The binder covers a mixed surface on a KTSC domain-containing protein from unclassified Caudoviricetes. Helix, strand and loops meet there, presenting phenylalanine rings among serines, asparagines and positively charged side chains.

The target sequence: MNRQEVKSSNIKTIGHEGDKLHVEFNNGKVFEYEGVSTEQYGELMSSKSIGSHFFKNIRNNHKCCEVGCK

The starting design, an 87-residue minibinder: SLHRYRLLMDASLEEFDKSSAIISFAKDENGNYADAAAKVRRDGNDYDFRITVEQDGRTRTFDVRLSRSELELRKEGGYYVIDLIYQ

Structure prediction before any mutation:
Amino acid sequence: MNRQEVKSSNIKTIGHEGDKLHVEFNNGKVFEYEGVSTEQYGELMSSKSIGSHFFKNIRNNHKCCEVGCK
Amino acid sequence: SLHRYRLLMDASLEEFDKSSAIISFAKDENGNYADAAAKVRRDGNDYDFRITVEQDGRTRTFDVRLSRSELELRKEGGYYVIDLIYQ
Repeated sequence: MNRQEVKSSNIKTIGHEGDKLHVEFNNGKVFEYEGVSTEQYGELMSSKSIGSHFFKNIRNNHKCCEVGCK
Repeated sequence: SLHRYRLLMDASLEEFDKSSAIISFAKDENGNYADAAAKVRRDGNDYDFRITVEQDGRTRTFDVRLSRSELELRKEGGYYVIDLIYQ
């Protein structure tokens, strides 16, 4: 999955493929969030603050796991 | 007048010991979300946090020192929480 750099206090890169959202944080951790639609991804990437939008709308509303977990 | 952010740190206690950058965000008094960054340094049994909060084109910096026991008591709903006061 390709990720793009974003402007955020906590988030370094974000990628979306299918219904999976990958978020790389500035501490080096990468998480995969499930069930993120293309519409939700568009709303995130077009928001005035990607970090605030992510924590408000995605972080606690989608199942996630750290990338590299089995 | 005095105002407040609530900083929410998305980390385990091990991460405070092993990482210098702590994933975090803030909420203002009205419940609006604000971008935040927290850097931590250990000093013995204490933690020194340098916190920046960005909202509406403004950046505010806060320095907060907590002992480990004080930090342990601040866990709320999956986050460790610090109240930040500013003018």

All structures and outcomes here are computed, and none is measured. Each variant carries edits to the binder and is compared with the parent, the best design so far.

What happens with I23V + Y33F + E54Q?

Prediction: The variant is inferior by the score. In the parent, loop residue I23 rests against target F25, N27 and F55, strand residue Y33 lies on target S52, F55 and K56, and E54 grazes target S9. The edits remove a methyl, a hydroxyl and a charge. No reliable binding pose emerges, and the cause cannot be assigned to one edit.

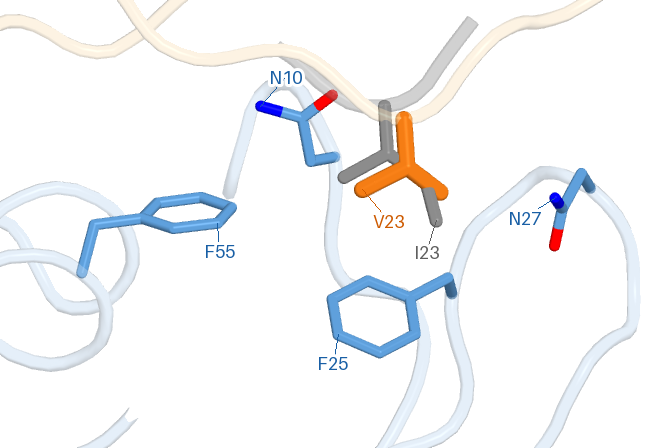
I23V near target N10, F25, N27 and F55, with the old side chain gray, the new one orange and target residues blue. Here and below, any dashes link polar atoms that lie close in one sampled model; the text follows the consensus of the predictions, so the two can differ.

How does A36Y fare?

Prediction: By the score, it is far inferior. A36, on a strand, makes a backbone hydrogen bond to target N10. The variant's placement is uncertain, but a bulky ring could plausibly obstruct such a close approach.

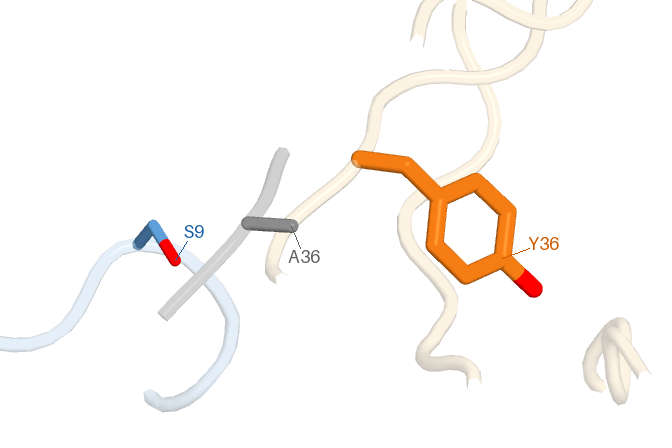
A36Y beside target S9.

What does I23V do alone?

Prediction: It is inferior by the score. Valine is a carbon shorter and may not span target F25, N27 and F55 as isoleucine does, though the model settles on no clear arrangement.

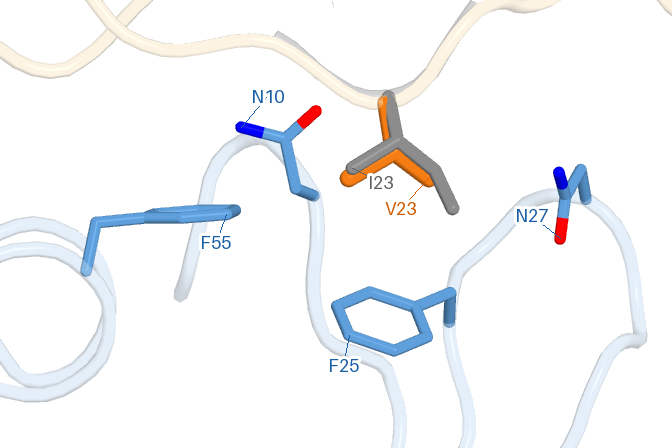
I23V with target N10, F25, N27 and F55.

And I23F?

Prediction: This variant is far inferior by the score, with no dependable pose. Phenylalanine is hydrophobic like isoleucine, but its rigid ring may fit poorly against the same three target residues.

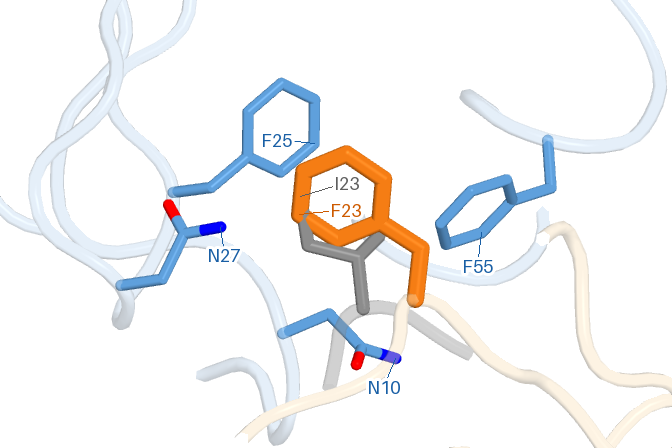
I23F with target N10, F25, N27 and F55.

What comes of I22Q + D35Q?

Prediction: The pair is far inferior by the score. I22 only brushes target N10, whereas loop residue D35 hydrogen-bonds to target S49 and S52, including the S52 backbone. Replacing that short carboxylate with a longer, neutral amide is the likelier cause, although the edits are not separated and the new contacts are unresolved.

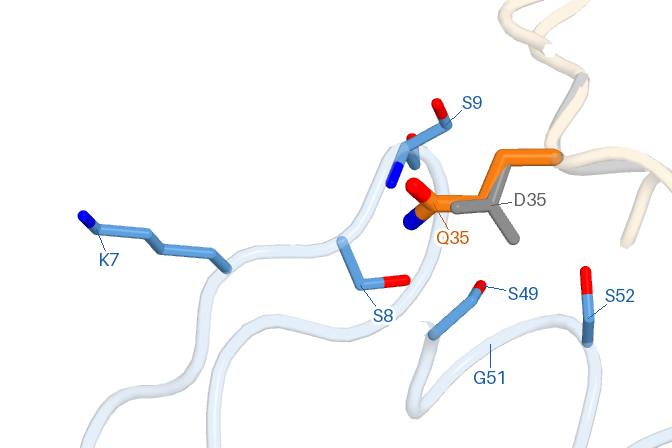
D35Q laid onto the parent's pose, near target S49, G51 and S52.

How about Y33P + A37S?

Prediction: The result is far inferior by the score and cannot be confidently positioned. Proline removes the ring lying along the target helix, along with a backbone NH in a binder strand. A37 has only marginal contact with target S9, so suspicion falls mainly on the proline.

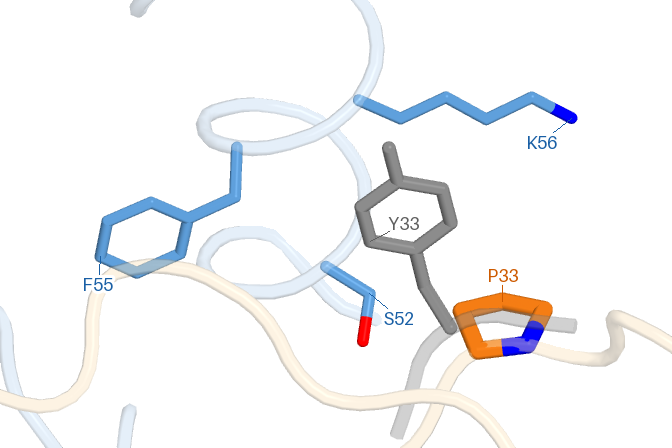
Y33P laid onto the parent's pose, near target S52, F55 and K56.

What is the effect of D10A?

Prediction: It is inferior by the score. Binder D10, in a loop, forms a salt bridge with target R59. Alanine cannot pair with that charge, which probably explains the decline, though the variant's docking is unclear.

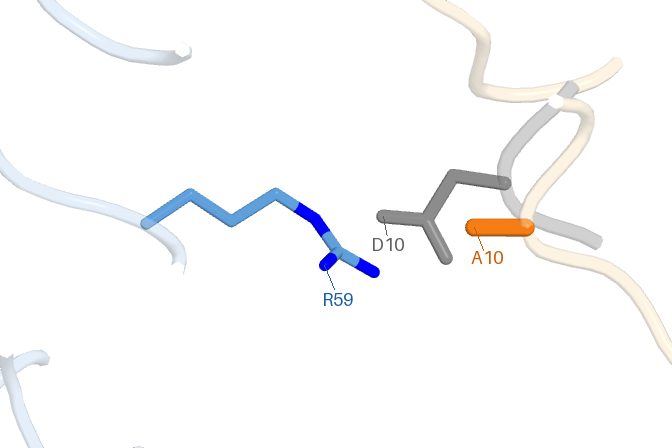
D10A opposite target R59.

Where does I22W + S24A + I85V land?

Prediction: It proves inferior by the score, without a trustworthy pose. In the parent, strand residue S24 makes a backbone hydrogen bond to target N10, I22 skims that same asparagine, and I85 has no lasting target contact. Alanine retains its backbone groups, so the contacts offer no clear explanation.

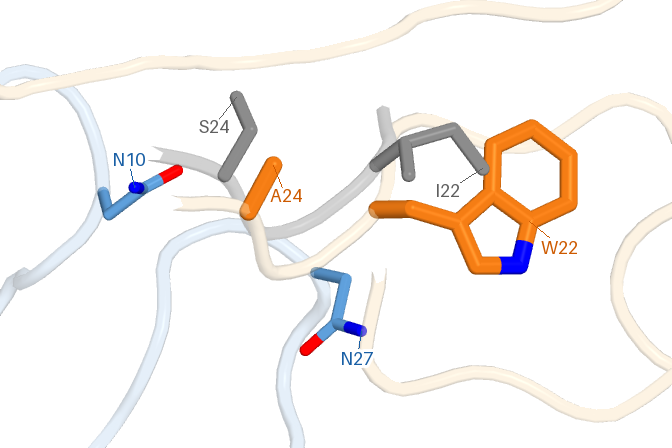
S24A and I22W near target N10 and N27.

What follows from D10E + F25M + Y79F?

Prediction: By the score, the trio is inferior. Glutamate lengthens the acid facing target R59, methionine replaces the binder ring against target F55, and phenylalanine lacks the hydroxyl that likely links Y79 to target N60. Any of these could matter, and the modelled complex is too uncertain to tell.

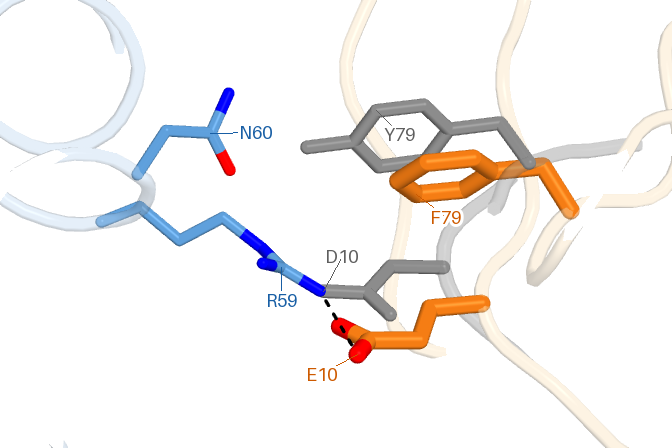
Y79F and D10E near target R59 and N60.

How does Y33D compare?

Prediction: It is far inferior by the score, and its binding mode is undefined. Aspartate might seem a partner for target K56, but it cannot cover target S52 and F55 as tyrosine does. A broad surface appears more useful here than a charge.

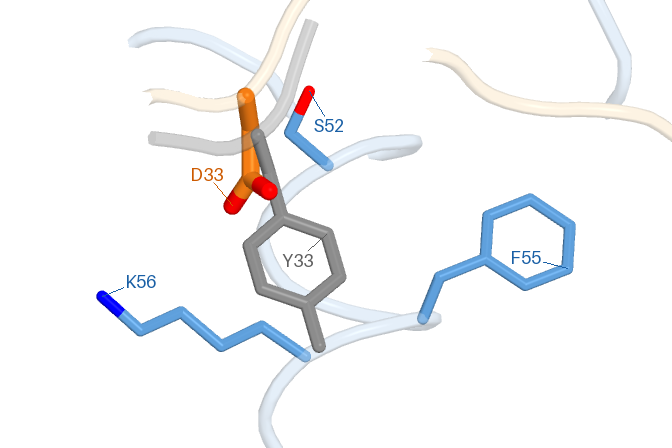
Y33D beside target S52, F55 and K56.

What about E15Y + S24H?

Prediction: This pair is far inferior by the score. Tyrosine gives up the salt bridge from helix residue E15 to target K29, while histidine adds bulk beside the backbone bond to target N10. With no firm pose, either could be responsible.

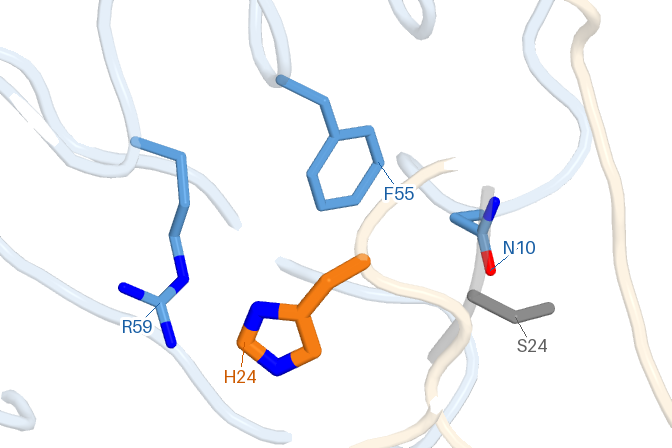
S24H laid onto the parent's pose, near target N10, F55 and R59.

What does A37S + E54L bring?

Prediction: The variant is inferior by the score and has no reliable placement. Both strand positions make only glancing contact with target S9, which does little to explain the result. The parent is still the starting design.

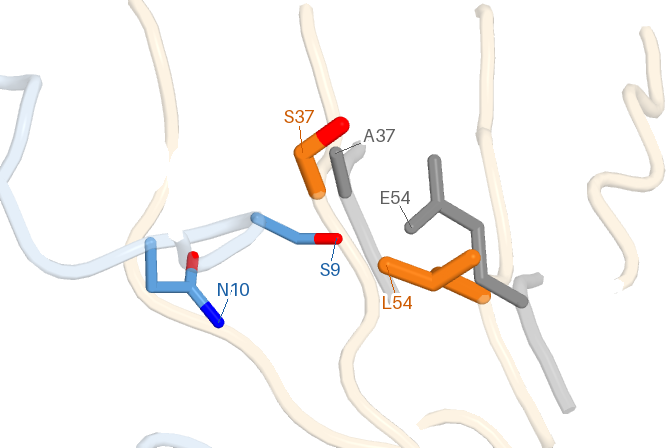
A37S and E54L near target S9 and N10.

What happens with A21T + I23N + A34R?

Prediction: It is far superior by the score and becomes the parent. T21 and R34 just graze target N27 and S52 respectively, as the alanines did. N23 keeps contact with target F25 but loses N27 and F55, and binder Y33 no longer rests on target S52. These contacts do not explain the gain, and no single edit can be credited.

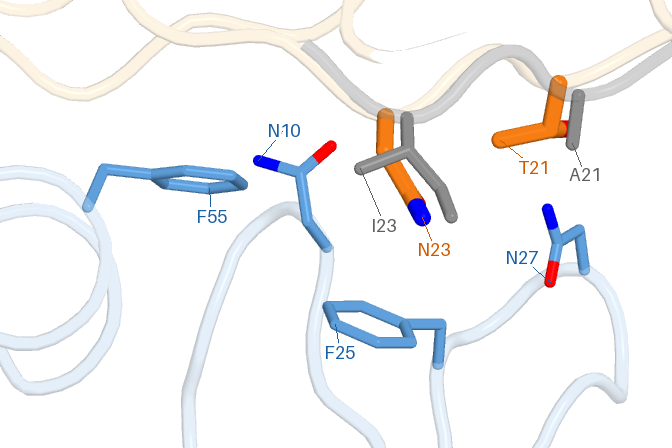
I23N and A21T near target N10, F25, N27 and F55.

How does N23S + S24A fare?

Prediction: By the score, it is far inferior, with no clear pose. Serine may be too short to reach target F25 as N23 does, and alanine removes a hydroxyl beside the backbone bond to target N10. Both variants containing S24A fall behind, but neither isolates it.

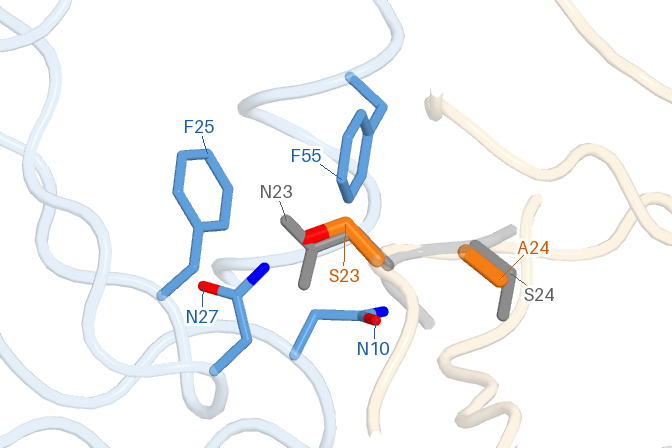
N23S and S24A near target N10, F25, N27 and F55.

What comes of E15D + N23I?

Prediction: The pair is superior by the score and is carried forward. The shorter D15 keeps the salt bridge to target K29. Isoleucine contacts target N10, F25, N27 and F55, where asparagine reached only F25, and binder T21 now settles against target N26 and N27. Fuller packing may account for the gain, though E15D could contribute. The earlier advance apparently does not depend on keeping N23.

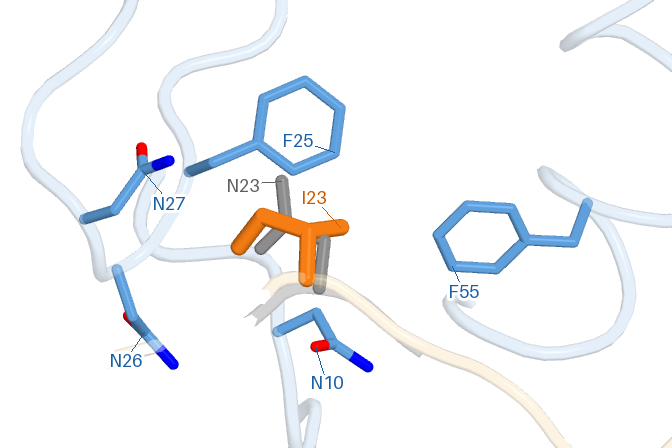
N23I among target N10, F25, N26, N27 and F55.

And I23L?

Prediction: Leucine is superior by the score and is kept. It holds on to target N10, F25 and N27 but leaves F55, while binder D10 gains packing against target F55 and R59. Leucine has isoleucine's size but branches farther from the backbone, so its shape may let the interface seat better.

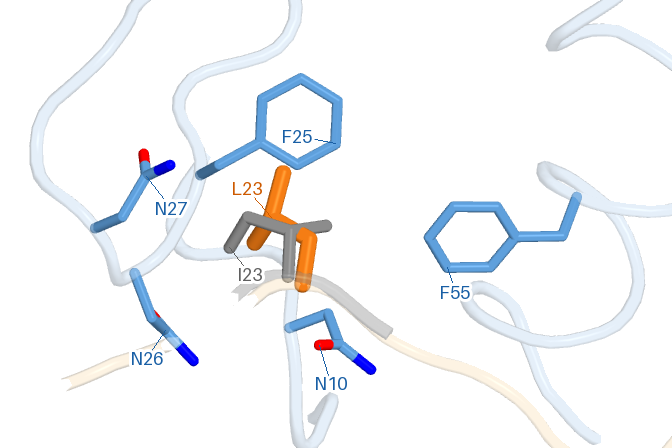
I23L among target N10, F25, N26, N27 and F55.

The best design overall is this last variant, carrying E15D + A21T + I23L + A34R. It is far superior to the start by the score, and its interface is predicted with confidence.

Its sequence: SLHRYRLLMDASLEDFDKSSTILSFAKDENGNYRDAAAKVRRDGNDYDFRITVEQDGRTRTFDVRLSRSELELRKEGGYYVIDLIYQ

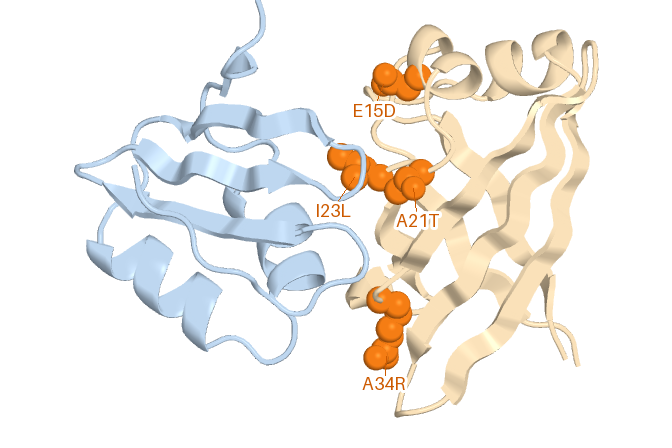
The whole final complex, with the target pale blue, the binder pale orange and side chains that differ from the start as orange spheres.

For this target, the predictions favor a medium-sized aliphatic side chain at binder position 23, best of all leucine, against target N10, F25 and N27, with binder T21 alongside target N26 and N27. Binder rings F25 and Y33 cover target F55, and Y33 also reaches target K56. Acids at binder positions 10 and 15 pair with target R59 and K29, binder D35 bonds to target S49 and S52, and binder Y79 bonds to target N60. Small residues at binder positions 24 and 36 appear to suit the backbone bonds to target N10. R34 is retained, though its own contribution is unknown.

The predictions argue against valine or phenylalanine at binder position 23, tyrosine at 36, aspartate at 33 and alanine at 10. Proline at 33, added bulk at 24 and loss of the acid at 15 or 35 also look unfavorable, although these appear only alongside other edits.